A helical phenylalanine, surrounded by antibody heavy-chain loops, is the centerpiece of this site on a polymerase beta nucleotidyltransferase domain-containing protein from Betaproteobacteria. All structures and binding effects described here are computed, not measured.

Target sequence: MINLDLLNELRRQIEILPIKTAYIFGSYATGTQTSDRDIDLLVITDDLSKIGAKAAFKPLGRKLNIKIDVLAISSAEFAAIDQTKEGFWSAVLKNAIPIKTE

Starting antibody Fv: VH: QVQLVQSGAEVKKPGASVKVSCKGSGYNFYHYLVHWVRQAPGQRLEWIGEILPANDRTKYNQKFKGRVTLTVDISASTAYMELSSLRSEDTAVYYCARMVYFEDGGGAFDIWGQGTLVTVSS VL: DVVMTQSPLSLPVTPGEPASISCRSSQSLLNLQGNNLLNWYLQKPGQSPQLLIYGASNRASGVPDRFSGSGSGTDFTLKISRVEAEDVGVYYCMQTGHKPYTFGQGTKVEIK

Co-folded model of the target and the binder:
């Protein structure tokens, strides 16, 4: 489970960025996180580059002493996702915790 | 037919780099993780890392971070693993594998490449 | 890293006899959905590993019913009800609950 303080910090950061939709996925979303401090964040944006999206969360990661691993995709890429039940994307979206939806 | 076909065996000297290819066919290559695993002689299997072909997202075993790079050529449906600064203990068979996710069981490697022997010797 | 411990490491069997392999995880592999993130693979001589069991107890497609998996949390077992000559090889458990993903040492099953 994600604690409310972390969730609020992520929402605050997302609100100041040109991000349409965002989710937490991976081990935090499934409750299997290790002692490693990795947060997997899926971000849908048309106005940030892949590098820019990753950079936008680095200061927050340092503040919270965690690694925020950002997977950034465009709206077009998101719409084109093949959501077969056996693929990566079906697994990600099935258990994802929404932070922001349009 | 779903398969992963890897490049052939390599012999390298210490300090060199090796790049192993893994071509997927018979399935939607872009939407499944490709993982890399190695097996040194008489040793257990060891997970190296993963890559999502759709956007080059990678995760690495910390043991190899800094020496391994995973990449994809989408147009060729081919994943690559490059290992640099080779040592004799890197002698192993290197496998690629596709991960699928089961509703009642999480992720598993359902298809493996045939393996690529990398020998590092002086 | 999560340590996966298999026993026995060597298992000579007579054809037709049952075989049982234990796998223990240093951390729980049970996720919030109630699934155990533990797989079993068989590596036959000269071959790549092949998936036998996923989610601790589910047989992969094409795997004979003589293979069964059980267990939960940290303790898991693979059973072969009646070993056949084609079952020789090294069996590995693998966890996918925690990165890095880790394998057991392997159990070599061979005909005696």
């Amino acid at each position: 489970m994600i604690n409310l303080d972390l969730l609020n910090e992520l929402r605050r950061q997302i609100e100041i960025l040109p991000i349409k939709t965002a989710y937490i996925f991976g081990s935090y979303a499934t409750g299997t996180q290790t002692s490693d401090r990795d947060i997997d964040l899926l971000v849908i944006t048309d106005d940030l580059s892949k590098i820019g999206a990753k950079a936008a969360f680095k200061p927050l990661g340092r503040k919270l002493n965690i690694k925020i691993d950002v997977l950034a995709i465009s709206s077009a890429e998101f719409a084109a996702i093949d959501q077969t039940k056996e693929g990566f994307w079906s697994a990600v979206l099935k258990n994802a915790i929404p932070i922001k939806t349009e | 037919q779903v398969q992963l076909v890897q490049s052939g065996a390599e012999v390298k000297k210490p300090g060199a780099s090796v790049k192993v290819s893994c071509k997927g066919s018979g399935y939607n290559f872009y939407h499944y993780l490709v993982h890399w695993v190695r097996q040194a002689p008489g040793q257990r299997l060891e997970w190296i890392g993963e890559i999502l072909p759709a956007n080059d997202r990678t995760k690495y075993n910390q043991k190899f971070k800094g020496r391994v790079t995973l990449t994809v050529d989408i147009s060729a449906s081919t994943a690559y693993m490059e290992l640099s600064s080779l040592r004799s203990e890197d002698t192993a068979v290197y496998y690629c594998a596709r991960m699928v996710y089961f509703e009642d069981g999480g992720g598993a490697f359902d298809i493996w490449g045939q393996g690529t022997l990398v020998t590092v010797s002086s | 890293d999560v340590v996966m411990t298999q026993s026995p490491l060597s298992l000579p069997v007579t054809p037709g006899e049952p075989a049982s392999i234990s796998c223990r995880s240093s951390q729980s592999l049970l996720n919030l959905q109630g699934n155990n993130l533990l797989n079993w693979y068989l590596q036959k001589p000269g071959q790549s590993p092949q998936l036998l069991i996923y989610g601790a107890s589910n047989r992969a497609s094409g795997v004979p019913d003589r293979f069964s998996g059980s267990g939960s949390g940290t303790d898991f077992t693979l059973k072969i009800s009646r070993v056949e000559a084609e079952d020789v090889g090294v069996y590995y458990c693998m966890q996918t609950g925690h990165k890095p993903y880790t394998f057991g040492q392997g159990t070599k099953v061979e005909i005696k």

Binder residues carry H: for the heavy chain or L: for the light chain, numbered sequentially along each. Target residues, such as that phenylalanine, F88, have no prefix.

## Step 1

H:L33, in CDR-H1, rests against F88. What does H:L33F do?

Result: Predicted affinity is lower, and the swap is dropped. The variant cannot be placed reliably, but a ring may be too bulky beside F88.

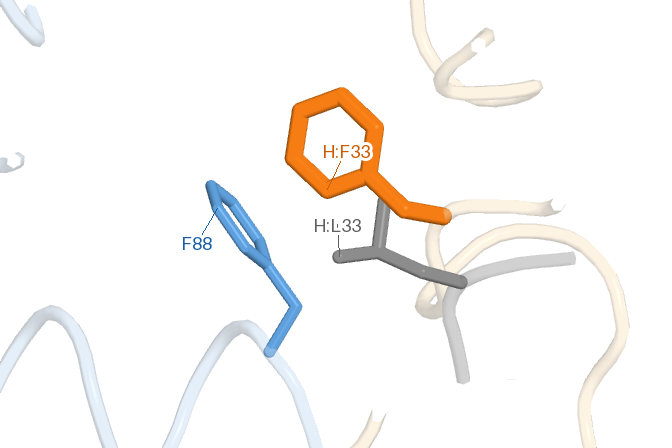
H:L33F beside F88, with the old side chain gray, the new one orange and the target blue. Each close-up shows one of several predicted models, with close polar atoms joined by dashes; some don't hold up in repeat predictions, and the text doesn't count them.

## Step 2

H:R57, in CDR-H2, lies against F25 and L71 and forms salt bridges with D40 and D69. How does H:R57Y fare?

Result: The swap is computed to be favorable and becomes the running best. Tyrosine contacts F25, V70 and L71 and hydrogen-bonds to D40, while H:F102 replaces H:Y32 against E86. A ring with a polar tip probably suits this hydrophobic patch and its acidic rim.

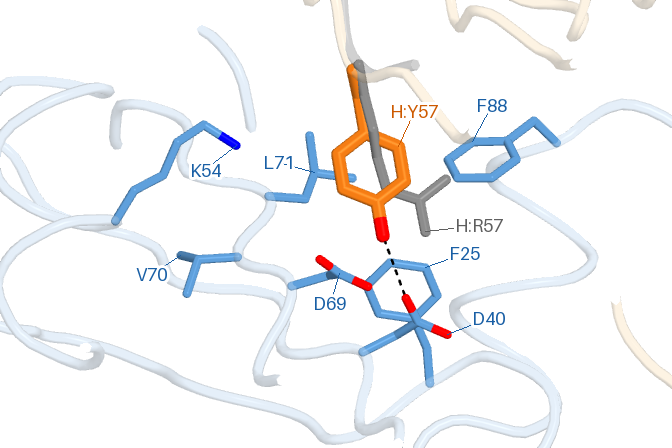
H:R57Y with target F25, D40, D69, V70 and L71.

## Step 3

L:N31, in CDR-L1, sits against T30. What follows from L:N31Y?

Result: Predicted affinity is far lower, so asparagine stays. No trustworthy pose emerges; tyrosine may be too large here.

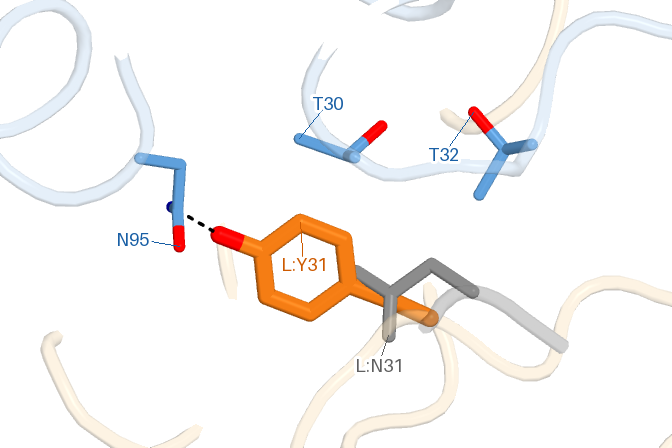
L:N31Y with target T30, T32 and N95.

## Step 4

H:Y32, in CDR-H1, leans on G87. Does H:Y32M make a difference?

Result: Predicted affinity is essentially unchanged, and tyrosine stays. Methionine only grazes E86 and G87, but H:H31 gains packing and a hydrogen bond with W89, which may compensate.

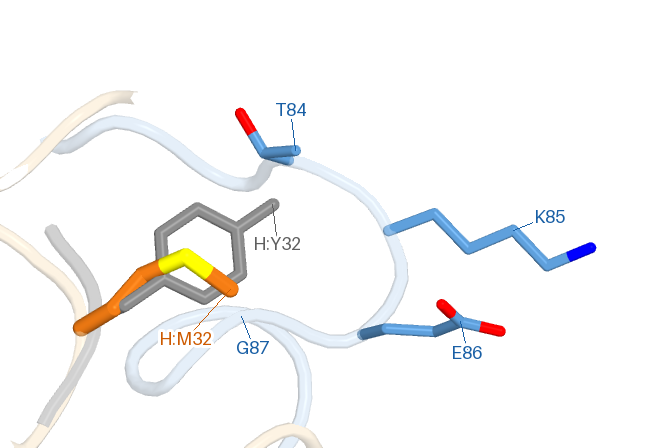
H:Y32M beside target residues T84 to G87.

## Step 5

H:Y57 covers F25, V70 and L71 and hydrogen-bonds to D40. What about H:Y57K?

Result: Lysine is computed to be strongly unfavorable and is discarded. Its placement is uncertain, but arginine also trails tyrosine, suggesting that ring packing matters more here than positive charge.

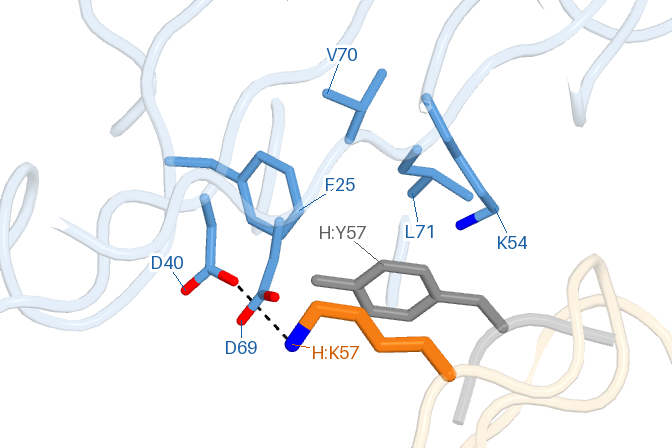
H:Y57K with target F25, D40, D69, V70 and L71.

## Step 6

In CDR-H1, H:H31 touches D82 and shares a backbone hydrogen bond with F88, while H:Y32 meets G87. How does H:H31M/H:Y32S compare?

Result: The pair has much lower predicted affinity, and neither swap is kept. Serine may be too short to reach G87, but there is no dependable structure, and either swap could be responsible.

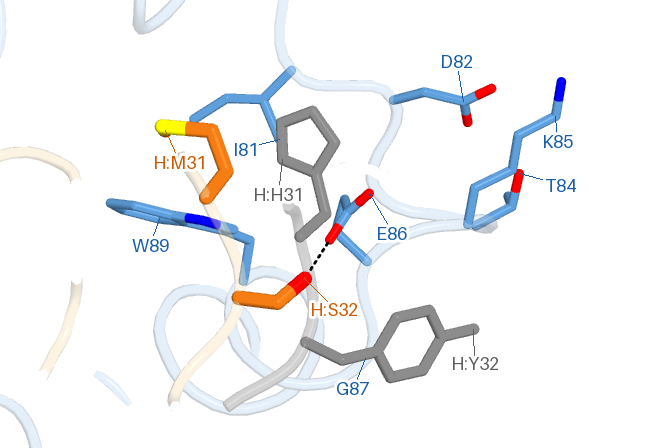
H:H31M/H:Y32S with target D82, E86, G87 and W89.

## Step 7

H:Y57 occupies the patch around F25, and L:L37, in CDR-L1, brushes T32. What happens with H:Y57V/L:L37F?

Result: Together they are computed to be very unfavorable, so the running best stands. The complex cannot be modelled with confidence. Losing tyrosine's reach is a plausible cause, though the added light-chain bulk could also contribute.

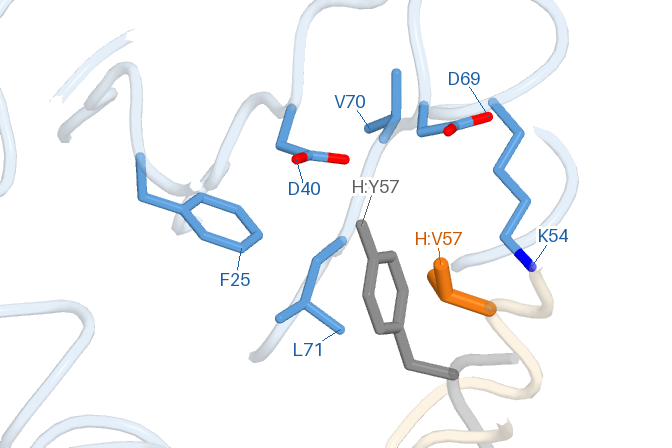
H:Y57V with target F25, D40, V70 and L71.

## Step 8

L:G97, in CDR-L3, hydrogen-bonds to T32 through its backbone. What is the effect of L:G97R?

Result: Predicted affinity falls sharply, and glycine remains. The pose is unresolved; this loop may need glycine's small size or backbone freedom.

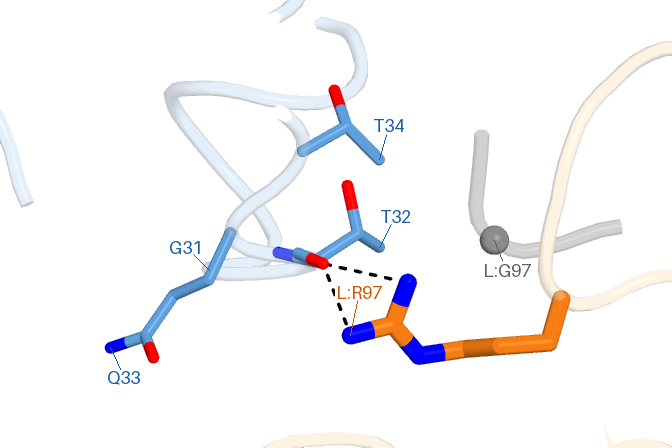
L:G97R beside target residues G31 to T34.

## Step 9

H:E103, in CDR-H3, forms a salt bridge with K94. How does H:E103Q do?

Result: It is computed to be highly unfavorable and is set aside. No reliable pose is available, but glutamine keeps roughly the same shape, which points to the lost charge.

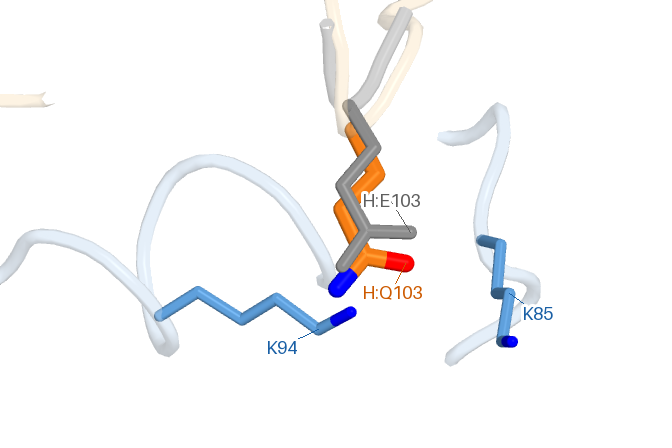
H:E103Q with target K85 and K94.

## Step 10

H:Y101, in CDR-H3, contacts F88 and A91 and bonds backbone to backbone with E86. L:Q33, in CDR-L1, hydrogen-bonds to N95. What does H:Y101L/L:Q33Y bring?

Result: Predicted affinity is far lower, and both swaps are dropped. With the binding geometry uncertain, lost aromatic packing and a lost bond to N95 are both possible causes.

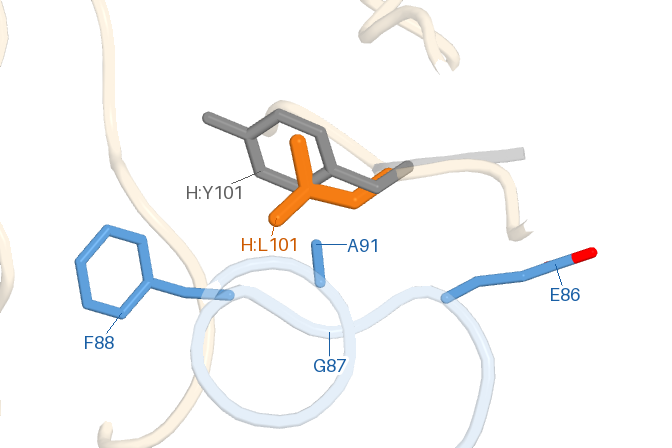
H:Y101L laid onto the earlier design's pose, with target E86, G87, F88 and A91.

## Step 11

H:H31 rests on D82, its backbone bonded to that of F88. Where does H:H31S lead?

Result: Predicted affinity is higher, giving a new running best. Serine keeps the backbone bond and hydrogen-bonds to D82, while L:L32 gains contact with M1. A small hydroxyl probably partners this carboxylate better than histidine's ring does.

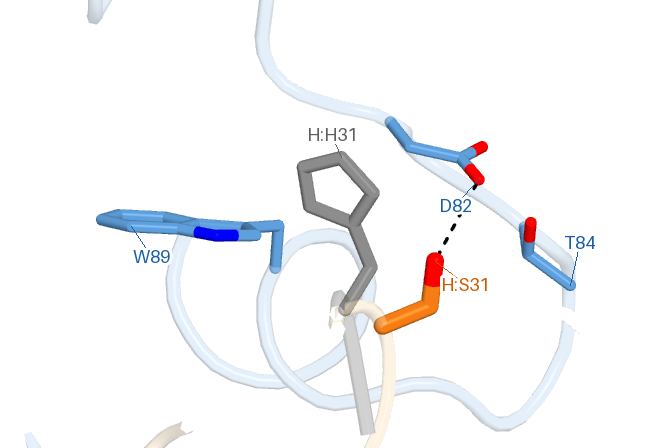
H:H31S with target D82, T84 and W89.

## Step 12

H:Y32 still lies against G87. How does H:Y32V fare?

Result: Valine is computed to be strongly unfavorable, so tyrosine stays. Valine makes no lasting target contact, and L:H98 loses its packing against T34. Since methionine is tolerated, the position may need length more than a ring.

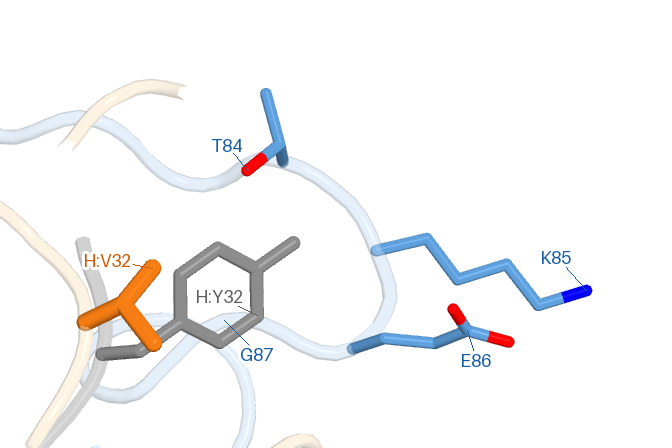
H:Y32V beside target residues T84 to G87.

## Step 13

L:Q27, in CDR-L1, skims target Q33 and T34. What comes of L:Q27H?

Result: The swap is computed to be about neutral and is not kept. Histidine settles against T34, but this peripheral contact seems to add little.

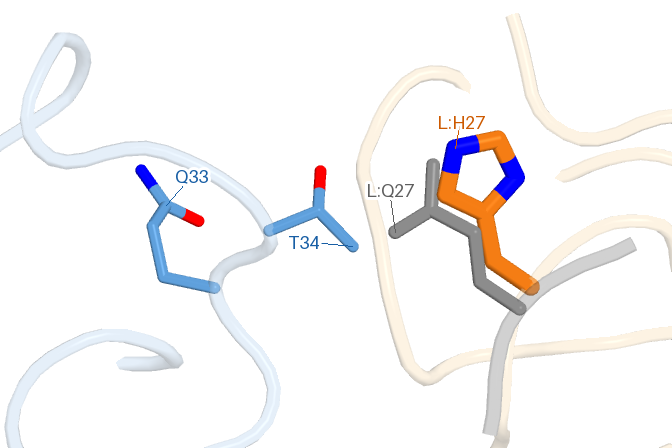
L:Q27H with target Q33 and T34.

## Step 14

L:N31 now lightly touches T30, G31 and T32. What does L:N31Y do with H:S31 in place?

Result: Again predicted affinity is much lower, and asparagine stays. Tyrosine presses against T32, while L:H98 loses its packing there and H:Y57 loses contact with D69. The ring may displace its neighbor and shift the interface.

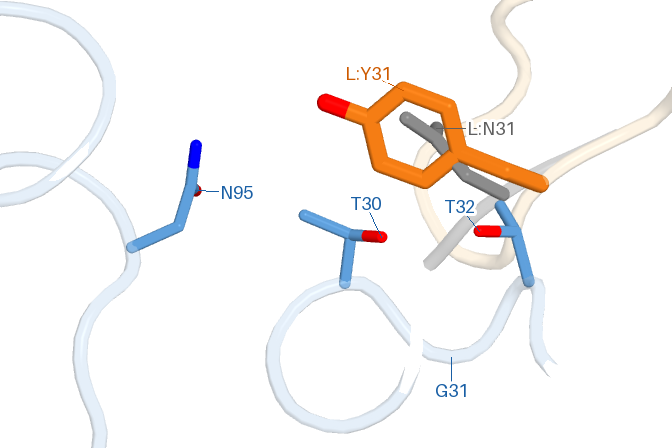
L:N31Y with target T30, G31, T32 and N95.

## Step 15

H:N55, in CDR-H2, touches L71. L:L32, in CDR-L1, contacts M1, T30 and G31 and shares a backbone hydrogen bond with T30. How does H:N55F/L:L32N compare?

Result: Predicted affinity is far higher, and the pair joins the running best. H:F55 lies against I73 and W89. L:N32 keeps the T30 and G31 contacts and adds hydrogen bonds to the backbone of A29 and T30. Elsewhere, H:D56 gains a salt bridge with K54, H:Y57 loses its bond to D40, and both H:Y57 and H:K59 lose packing against D69.

The ring plausibly buries hydrophobic surface while the amide satisfies exposed backbone, but neither swap can be credited alone.

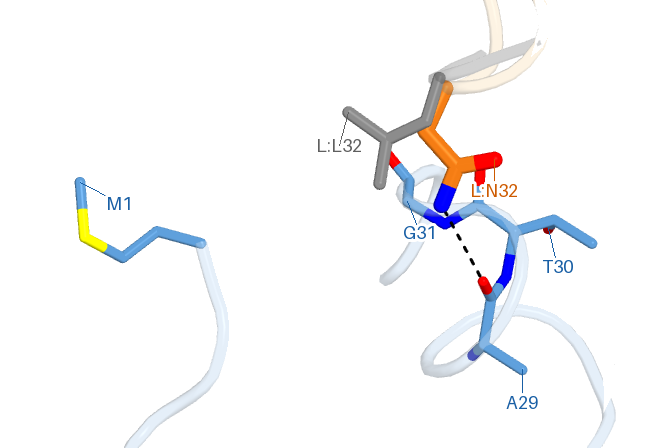
L:L32N with target M1, A29, T30 and G31.

## Step 16

L:H98, in CDR-L3, contacts T32 and T34 and hydrogen-bonds to the T32 backbone. What does L:H98F change?

Result: Predicted affinity stays about level, and histidine is retained. Phenylalanine spans target T32, Q33 and T34, so broader packing may offset the lost hydrogen bond.

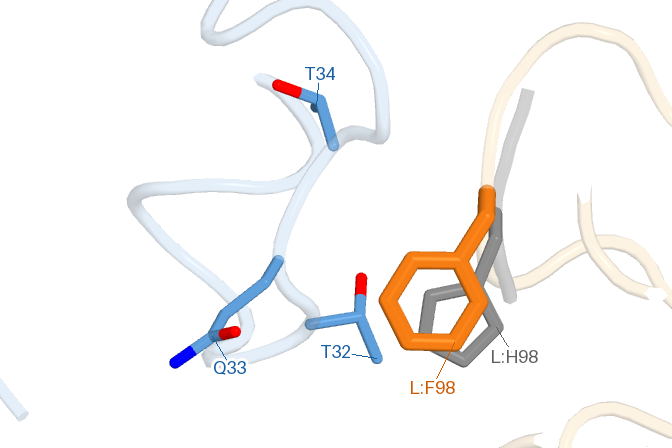
L:H98F with target T32, Q33 and T34.

## The overall best

The best design carries H:H31S/H:N55F/H:R57Y/L:L32N. Its predicted affinity is far higher than the start's, and its interface is modelled with confidence.

Final sequence: VH: QVQLVQSGAEVKKPGASVKVSCKGSGYNFYSYLVHWVRQAPGQRLEWIGEILPAFDYTKYNQKFKGRVTLTVDISASTAYMELSSLRSEDTAVYYCARMVYFEDGGGAFDIWGQGTLVTVSS VL: DVVMTQSPLSLPVTPGEPASISCRSSQSLLNNQGNNLLNWYLQKPGQSPQLLIYGASNRASGVPDRFSGSGSGTDFTLKISRVEAEDVGVYYCMQTGHKPYTFGQGTKVEIK

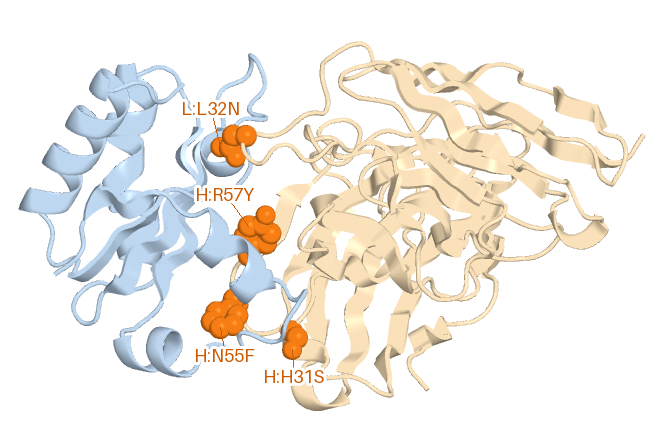
The final complex, with the target pale blue, the binder pale orange and side chains that differ from the start as orange spheres.

## What this target wants

The predictions favor hydrophobic packing around F88 and W89, supplied by H:L33, H:L52 and H:Y101, with tyrosine at H:57 extending over F25 and L71. They also favor an aromatic at H:55 together with a small amide at L:32, a benefit seen only as a pair.

Around that core, they favor a small hydrogen-bond donor at H:31 for D82 and a long side chain at H:32 beside G87. An acid is preferred at H:103, although its salt bridge with K94 is not evident in the final model. H:D56 and H:K59 complement nearby target charges, and L:98 accepts histidine or phenylalanine.

The predictions disfavor added bulk at H:33, L:31 and L:97, positive charge at H:57, and a short, branched side chain at H:32.